Scientist: Let's go through this binder one replacement at a time. The target is a winged helix-turn-helix domain-containing protein from Trebonia, a fold best known for binding DNA, and its sequence is MSSEERPEAAPATRPGSGDAPRSAPRRRRPAAEAAPGPAPDPRHSELRLTDPKAMRALAHPVRMALLDIIGATITLTATQASELLGESPANCAFHLRTLAKYGYIKEAGGGRGRERPWTIAHRSISLSDKDQAPQAKLAAEALAQVWYERLLDRIGRAFARNSWPTGWEDAAESSTTVAYLTPEETGQVGKALREVFEPYMDRRFDRSLRPAGALPVEFAVFGYPREDLAALPDSAPETETGE
The binder is a 94-residue miniprotein, and the starting sequence is MSEELKKEIEEILEEFGGEVEWLDDNRVQAKFEIEDYTFYVVFRLYDKNIVVELTAMEEDEEDEDNYDDEIFMRIEDEIMDKLDSIALEILKRR

Predicted structure:
Amino acid sequence: MSSEERPEAAPATRPGSGDAPRSAPRRRRPAAEAAPGPAPDPRHSELRLTDPKAMRALAHPVRMALLDIIGATITLTATQASELLGESPANCAFHLRTLAKYGYIKEAGGGRGRERPWTIAHRSISLSDKDQAPQAKLAAEALAQVWYERLLDRIGRAFARNSWPTGWEDAAESSTTVAYLTPEETGQVGKALREVFEPYMDRRFDRSLRPAGALPVEFAVFGYPREDLAALPDSAPETETGE
Amino acid sequence: MSEELKKEIEEILEEFGGEVEWLDDNRVQAKFEIEDYTFYVVFRLYDKNIVVELTAMEEDEEDEDNYDDEIFMRIEDEIMDKLDSIALEILKRR
């Protein structure tokens, strides 16, 4: 089903479109590869969220799922999203355009006729953590609510199935640790954990870097004070009277 | 949730032009029509917050290329502003 309002000319006129017929194009020796400019590679940029509308746009289960899928597939069209999510193609196109409006994704180039492939626009997304206006604070809290609910649901489903691909039974990780740390030490641990993953992060954007048998593996790390434990008395209850 | 609070939420949504349907005690759907576009929005009610899920345009489910980008950008901005205002009004009643 095609739309006359969206002629190929608009997508096909984008610079760098490499989806020429069977010739993978100028890819063999594109000037861009031979002379990489200093322009930021989207795979190395961070999107900092300060706009309440951008936060509320992402605070949607379907739109978060779309970001996950695009991150895995590199590119995605609304028709492909519809097949994966069971939403109508029109609804998927609406969600994708909403994500694009706020800078989470961009057109990947190489659109063919009716198709408009999308790709991730930034390596990571972060929230402002200080001095938020009240509307921004509410929006950030709503975003966090949706994100945590989706994450916990995903974790629950993965581990409740009690079945992993062959060879993954011992690799899947589920553990917790309580350590007594200062705020500074907690931040240092978080930084070290992010650094552990850094050698692998380019594989997200480049399939040729993925070794055979690699699967997408999710690590979710939460470092936070256990105030419930901090509120306990320093000694067992019976020793309170013996001081 | 009390019936009185449900009625107040319904009145707020209707004042903004929404056609209201409760999905359960914590989720209310509102249908909004803006120009030729129809939006379905679910408001998920939490103690101190509201998650607003702009779910669907009802027009042509099979025609992904039928959007005018400039009209989409303007209409989406209008619905997002409306949804923010609605969320704040409902939160004042909590």
How does it sit?

Colleague: Bear in mind that the complexes are models and the binding outcomes are predictions made from them, not measurements. In the starting model, the binder lays its third and fourth strands, the loop after them and its second helix against the target's helices. Much of the contact gathers around target Phe94, which touches binder Phe39, Leu54, Met57, Tyr67 and Phe72. Around that greasy spot the target is strongly basic, and binder acids answer it: Asp69 pairs with target Arg97 and Arg116, Glu76 with Lys101, Asp77 with Lys53 and Lys101, and Asp84 with Arg56. At the strand edge the charges reverse, with binder Arg44 pairing with target Glu149.

Scientist: The first design makes two replacements on strand 4, E53Q and A56H. One removes a charge beside target His60 and Pro61, and the other puts a ring near target Asn91. What happens?

Colleague: Predicted binding is about level with the incumbent, which stays as it is. Gln53 nearly loses its hold on His60 and Pro61, while His56 gains a hydrogen bond to Asn91. The pose also shifts, and Leu54 and Val51 lose contacts as Val52 and Thr55 gain some. The local gains and losses probably offset each other.

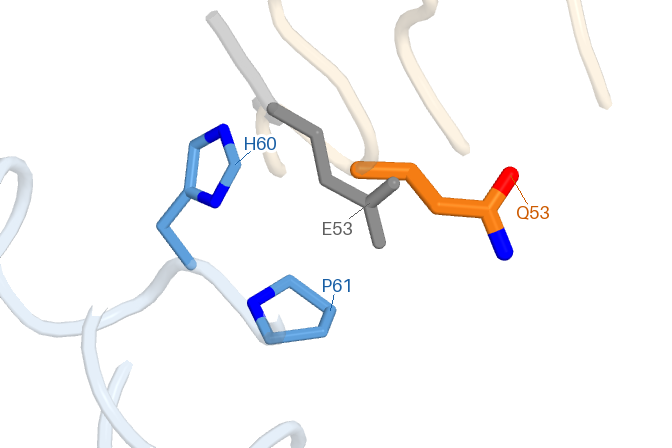
E53Q on the binder, with target His60 and Pro61; the old side chain is gray, the new one orange and the target's residues blue. These views use one predicted model apiece and draw its polar contacts as dashes; the description keeps to bonds found in a majority of the models.

Scientist: Next, R44H and N49L together. Arg44 is the strand 3 residue paired with target Glu149, and Asn49, on strand 4, bonds to the backbone of target Leu138 and packs on Ala142. What do a histidine and a leucine do there?

Colleague: This design scores far below the incumbent in the predictions, so it is not carried forward. The model no longer places the binder with any confidence, so there are no new contacts to read. A likely reason is that both replacements give up polar or charged partners the old side chains had. The two come together, so neither can be blamed alone.

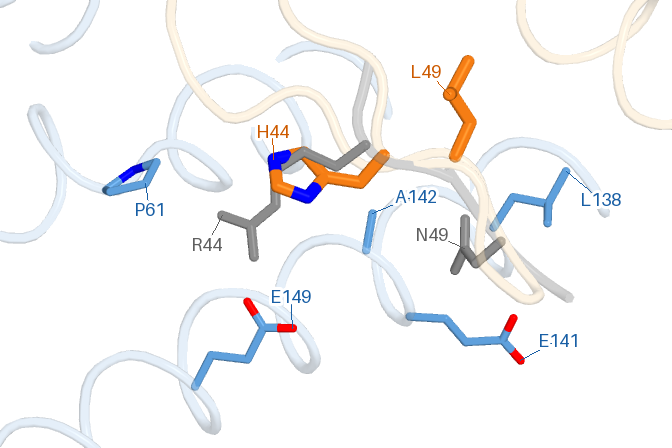
R44H and N49L laid onto the earlier design's pose, with target Pro61, Leu138, Glu141, Ala142 and Glu149.

Scientist: Then D65W, in the loop before helix 2. Asp65 only grazes target Arg114 and Glu115. Does a large aromatic find more to hold?

Colleague: It finds something, but the modelled interaction is neither stronger nor weaker overall, and the incumbent stays. Trp65 packs on Arg114, where the aspartate made only slight contact, and the pose moves. The extra surface may simply be offset by the loss of an acid in a basic neighbourhood.

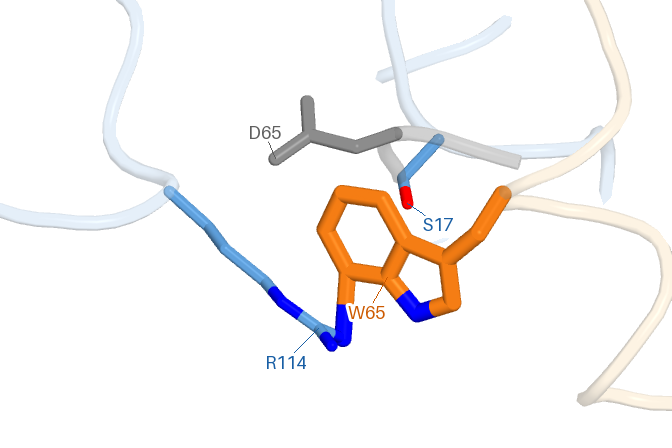
D65W with the old binder laid onto the new pose, showing target Ser17 and Arg114.

Scientist: The next design has L54T and Y67V. Leu54 on strand 4 packs on target Phe94 and bonds to His60 through its backbone, while Tyr67 in the loop packs on Phe94 and Arg97. Both side chains shrink. How does it fare?

Colleague: It is expected to be a much stronger binder, and it becomes the incumbent. The direct contacts don't explain why: Thr54 only brushes His60, Val67 has no steady partner, and Glu76 loses its salt bridge with Lys101. The binder does settle into a shifted pose, where Asn49 bonds to target Arg56, Thr55 bonds to His60 and Val52 packs on His60. Perhaps the smaller side chains allow that shift, but the credit can't be divided between them.

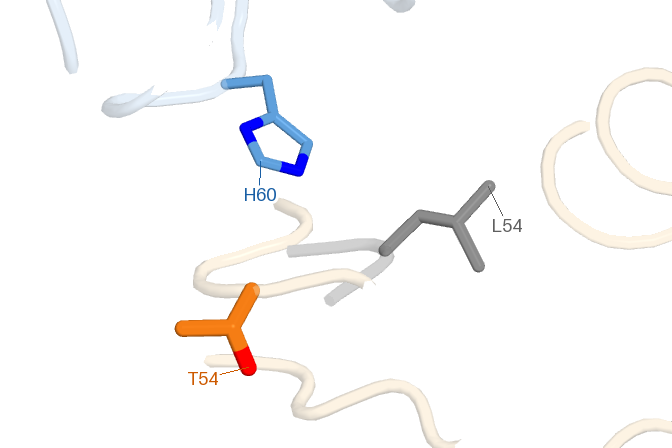
L54T with the old binder laid onto the new pose, showing target His60.

Scientist: From that incumbent, D81S and L83R on helix 2. Asp81 sits near target Lys53, and Leu83 packs on Arg56. One replacement removes a negative charge and the other adds a positive one. What is the result?

Colleague: It is computed to be unfavorable, and the incumbent stands. Ser81 touches nothing steadily, and Arg83 still packs on Arg56 but brings a like charge close to it. Both changes make the binder more positive beside a basic part of the target, which probably costs binding. Asn49 and Ile50 also lose their hydrogen bonds to Arg56, although Asp63 gains a salt bridge with Arg114. The pair isn't separated, so the share of each is unknown.

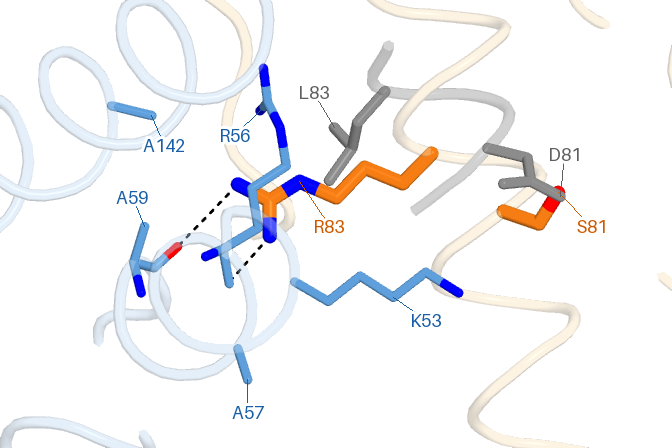
D81S and L83R, with target Lys53, Arg56, Ala57, Ala59 and Ala142.

Scientist: N49D changes Asn49 alone. At this point Asn49 bonds to target Arg56 and to the backbone of Leu138, and packs on Ala142. Could an acid do better beside that arginine?

Colleague: It is predicted to diminish binding severely, so asparagine stays. Asp49 does form a salt bridge with Arg56 and keeps its packing on Ala142, but the bond to the Leu138 backbone disappears. The new negative charge also lies in the same region as target Glu141, which may count against it. Still, the contacts alone don't account for so large a drop.

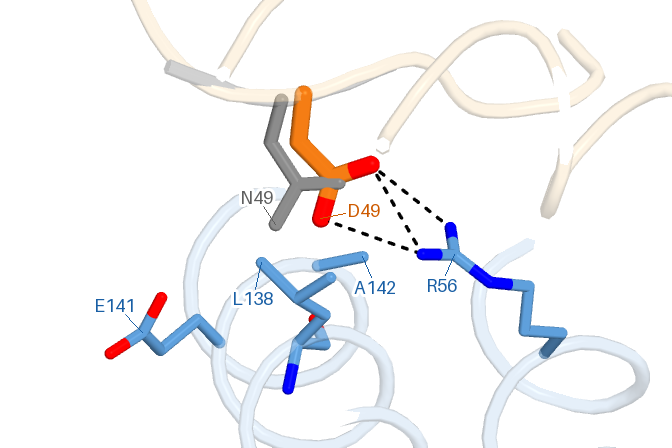
N49D, with target Arg56, Leu138, Glu141 and Ala142.

Scientist: Now I50V and I79L, two swaps between greasy side chains. Ile50 on strand 4 bonds to target Arg56 through its backbone, and Ile79 on helix 2 has no steady contact. Do changes this small register?

Colleague: They do: the modelled interaction gets stronger, and this design is the new incumbent. Leu79 now packs on target Phe94, a greasy match that plausibly helps. Val50 barely touches Arg56 or Ala142, and Asn49 loses both of its hydrogen bonds. Elsewhere, Val51 packs on Gln145, Glu59 packs on Ser88, and Thr55 bonds to His60 through its backbone. The new contact makes Leu79 the likelier contributor, but neither replacement is tried alone.

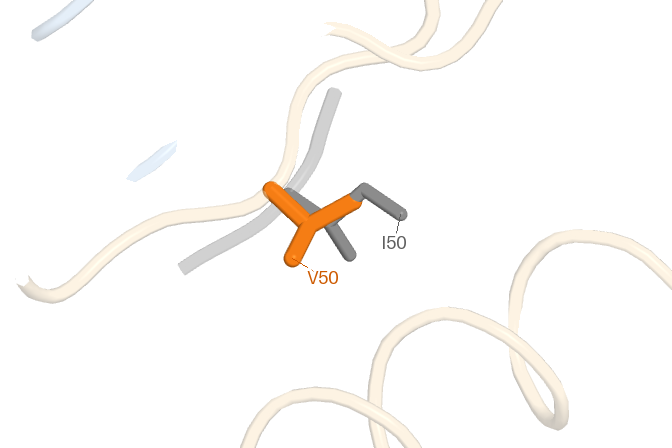
I50V, where no target residue is close enough to be drawn.

Scientist: R44H comes back, this time with E59K. Arg44 again pairs with target Glu149, and Glu59, in the loop after strand 4, bonds to Ser88. What do the predictions say?

Colleague: This design is expected to be a weaker binder, and it is dropped. Neither His44 nor Lys59 keeps a steady contact, so the salt bridge to Glu149 and the bond to Ser88 both go. Losing two polar contacts is a reasonable explanation. R44H has now appeared in two unfavorable designs, but always with a partner, so its own effect remains open.

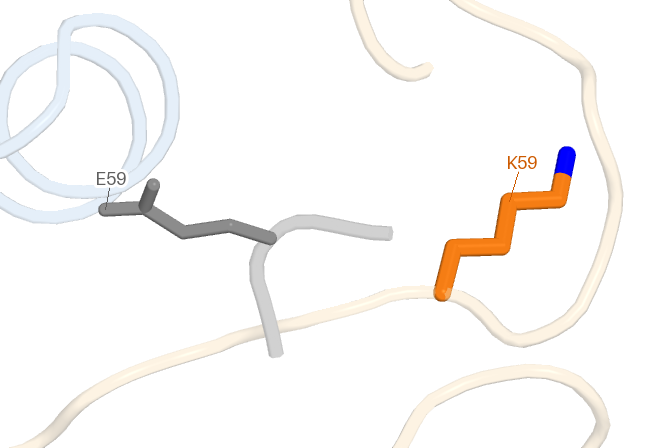
E59K with the old binder laid onto the new pose, where no target residue is close enough to be drawn.

Scientist: Next, V67Y and E76S. The first restores the tyrosine of the starting design in the loop. The second shortens Glu76 on helix 2, which has regained its salt bridge with target Lys101 and also touches Phe94, Thr98 and Tyr102. Where does that land?

Colleague: Far below the incumbent in predicted binding, so valine and glutamate both stay. Ser76 keeps only its packing on Phe94, giving up the salt bridge, the bond to Tyr102 and the rest. Tyr67 finds no steady contact, and the backbone bond that Val67 makes to Arg97 is gone. Met80 also loses its packing on Lys53 and Arg56. Losing an acid opposite a lysine is a likely part of the cost, though the two replacements can't be told apart.

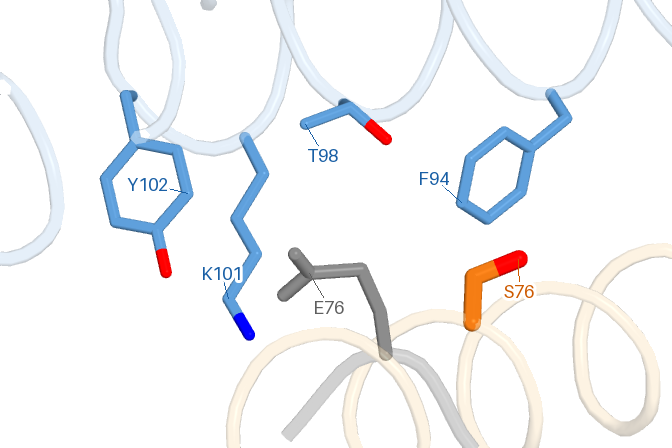
E76S, with target Phe94, Thr98, Lys101 and Tyr102.

Scientist: A56R puts a long, positive side chain at the strand 4 position where histidine was tried earlier. Ala56 barely touches target Asn91. Does arginine reach anything?

Colleague: No, and it is computed to be unfavorable; alanine remains. Arg56 of the binder touches Asn91 as lightly as alanine does. Asn49 and Val50 regain bonds to the target, but Thr55 loses its backbone bonds to His60 and His95. The likely problem is a bulky charge with no partner, whereas the histidine at least had a hydrogen bond to Asn91.

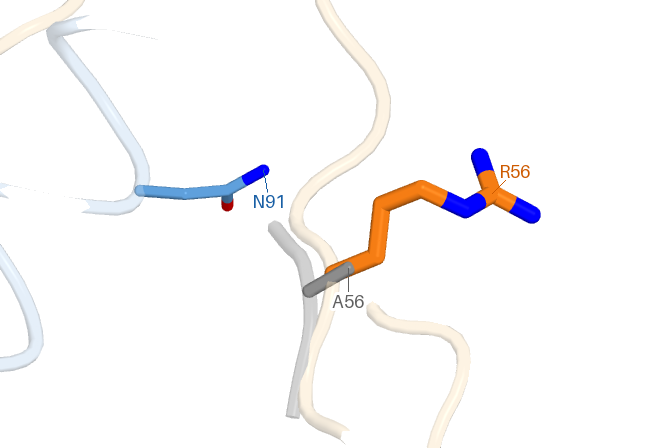
A56R, with target Asn91.

Scientist: F39K, on strand 3, replaces an aromatic ring that packs on target Phe94 with a lysine. How much does that matter?

Colleague: A great deal: the modelled interaction gets far weaker, and phenylalanine stays. Lys39 still lies against Phe94, so the contact survives in name. But a charged chain is a poorer companion for a phenylalanine than another ring, and it adds positive charge to a binder facing a basic surface. The pose shifts too, and regained bonds from Asn49 and Val50 don't rescue it.

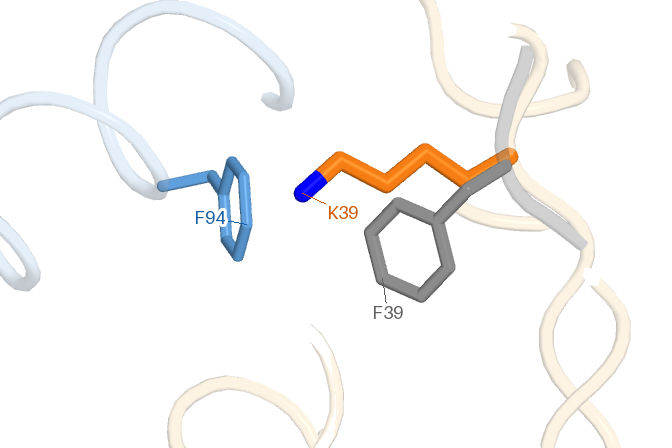
F39K, with target Phe94.

Scientist: E64F does the reverse in the loop before helix 2, putting an aromatic where an acid packs on target Ala90. What follows?

Colleague: It is predicted to boost binding, and it becomes the incumbent. Phe64 packs on Ala90, Ala93 and Phe94, and its backbone bonds to Arg97. A greasy ring suits that greasy patch better than a charged side chain, which is the probable reason. The gain comes even though the shifted pose costs Asp69 its salt bridge with Arg116, and Asp84 its packing on Arg56.

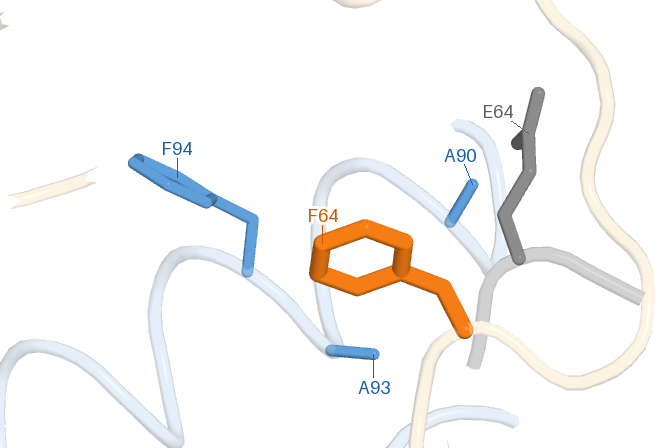
E64F with the old binder laid onto the new pose, showing target Ala90, Ala93 and Phe94.

Scientist: F64Q tests the same position with a side chain that is polar but uncharged. Is the ring needed?

Colleague: The predictions suggest so: glutamine scores below the incumbent, and Phe64 stays. Gln64 packs only on Ala90, losing Ala93, Phe94 and the backbone bond to Arg97. Since glutamate and glutamine both fall short of phenylalanine here, greasy surface seems to matter more than merely removing the charge.

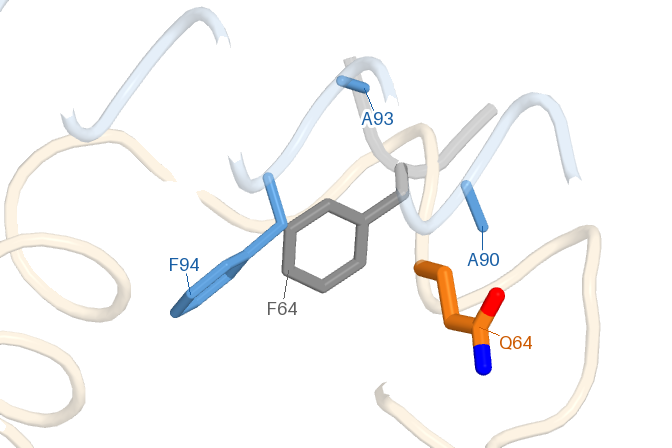
F64Q, with target Ala90, Ala93 and Phe94.

Scientist: D77E keeps the charge on helix 2 but lengthens the side chain. Asp77 pairs with target Lys101. Is the extra length felt?

Colleague: Hardly; predicted binding is essentially unchanged, and the aspartate is kept. Glu77 only grazes Lys101, so the salt bridge is lost in the model, as is Asn49's bond to the Leu138 backbone. Keeping the negative charge near the lysine may be enough to hold the balance.

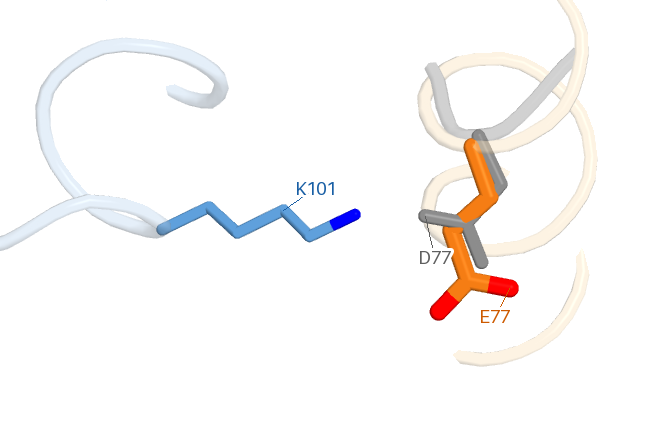
D77E, with target Lys101.

Scientist: Then E35V and D60E, both in loops. Glu35 touches nothing steadily, and Asp60 only brushes target Pro89. Does either matter?

Colleague: Not visibly as a pair: the design is computed to be neither favorable nor unfavorable, and the incumbent stays. Val35 has no steady contact either, and Glu60 just grazes Ala90. Side chains with so little contact before and after would be expected to change little.

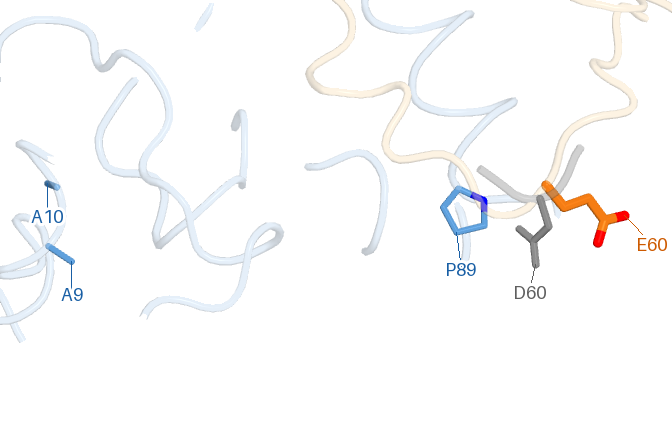
D60E, with target Ala9, Ala10 and Pro89.

Scientist: I71M, on helix 2, swaps one greasy side chain for another near target Arg26 and Arg27. What comes of it?

Colleague: No real change in predicted binding, so isoleucine remains. Ile71 barely meets those arginines, and Met71 has no steady contact at all. There is little interface here to lose.

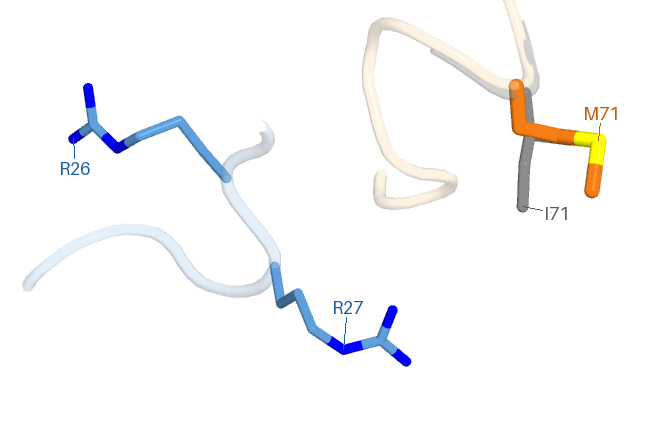
I71M, with target Arg26 and Arg27.

Scientist: L91F sits near the end of helix 2, where Leu91 packs on target Pro134, Gln135 and Leu138. Does a ring fill that spot better?

Colleague: It comes out level with the incumbent, and leucine is kept. Phe91 holds Leu138 but loses Pro134 and Gln135. Tyr46 trades its bond to Glu149 for one to the backbone of Glu141, and Asp84 picks up packing on Gln135. Both side chains are greasy, and the exchanges seem to balance.

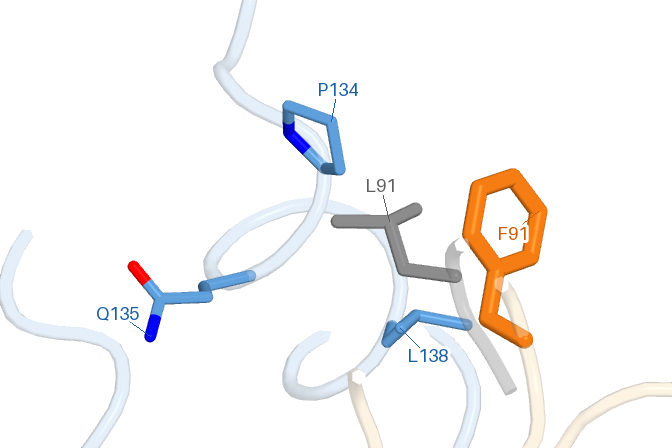
L91F, with target Pro134, Gln135 and Leu138.

Scientist: The last design pairs D69N and M73P, both on helix 2. Asp69 holds target Arg29 and Arg97 by salt bridges, and Met73 packs on Lys101. What do the predictions give?

Colleague: A weaker binder, so neither replacement is kept. Asn69 and Pro73 have no steady contacts, and Val67 loses its backbone bond to Arg97. Taking away a negative charge that faces two arginines is a likely cost, and proline generally fits poorly within a helix. Which of the two weighs more is not resolved.

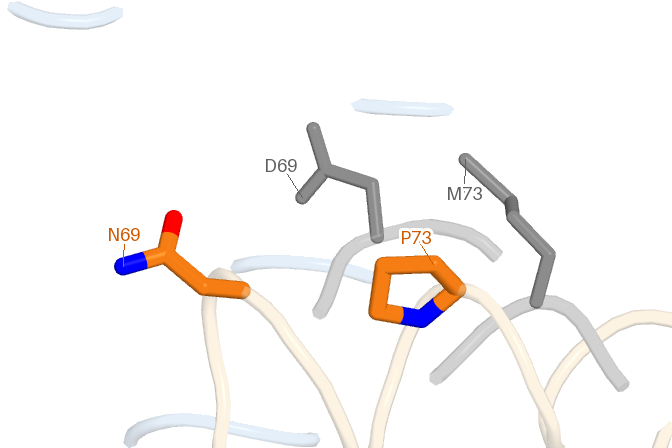
D69N and M73P with the old binder laid onto the new pose, where no target residue is close enough to be drawn.

Scientist: So which design stands at the end?

Colleague: The one carrying L54T, Y67V, I50V, I79L and E64F, which is predicted to bind far better than the start. Its sequence is MSEELKKEIEEILEEFGGEVEWLDDNRVQAKFEIEDYTFYVVFRLYDKNVVVETTAMEEDEEDFDNVDDEIFMRIEDELMDKLDSIALEILKRR

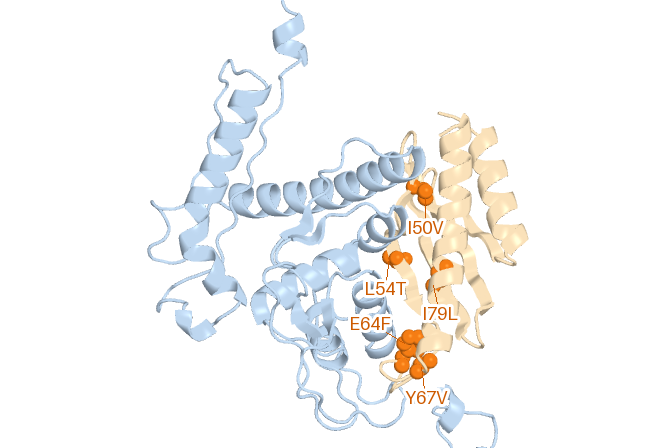
The whole final complex, target pale blue and binder pale orange, with the side chains that differ from the start as orange spheres.

Scientist: What does this target want from a binder, then?

Colleague: First, the predictions favor greasy side chains around target Phe94. Phe39 and Phe64 have the clearest support, since each is tested alone: lysine at 39 is far worse, and both glutamate and glutamine at 64 are worse. Leu79 probably belongs with them, though it arrives together with I50V.

Second, they favor acids facing the basic surface. Asp69 meets Arg29 and Arg97, and Glu76 meets Lys101. Losing either goes with weaker predicted binding, but always alongside another replacement. Position 77 accepts aspartate or glutamate.

Third, Asn49 looks worth keeping. Aspartate alone is far worse there, even with a salt bridge to Arg56, so adding an acid isn't a universal remedy. Thr54 and Val67 also do well as a pair, for reasons the contacts don't show.

Scientist: And what should a designer avoid?

Colleague: Mainly new positive charge. Lysine at 39 or 59 and arginine at 56 or 83 all appear in designs predicted to be weaker, although only 39 and 56 are tested alone. Arg44 is different because it faces an acid, Glu149, and histidine there appears only in weaker designs, never by itself. Proline at 73 is also doubtful, but it is tried only with D69N. Positions 65, 71 and 91 tolerate the single replacements tried, so they look like less promising places to seek a large gain.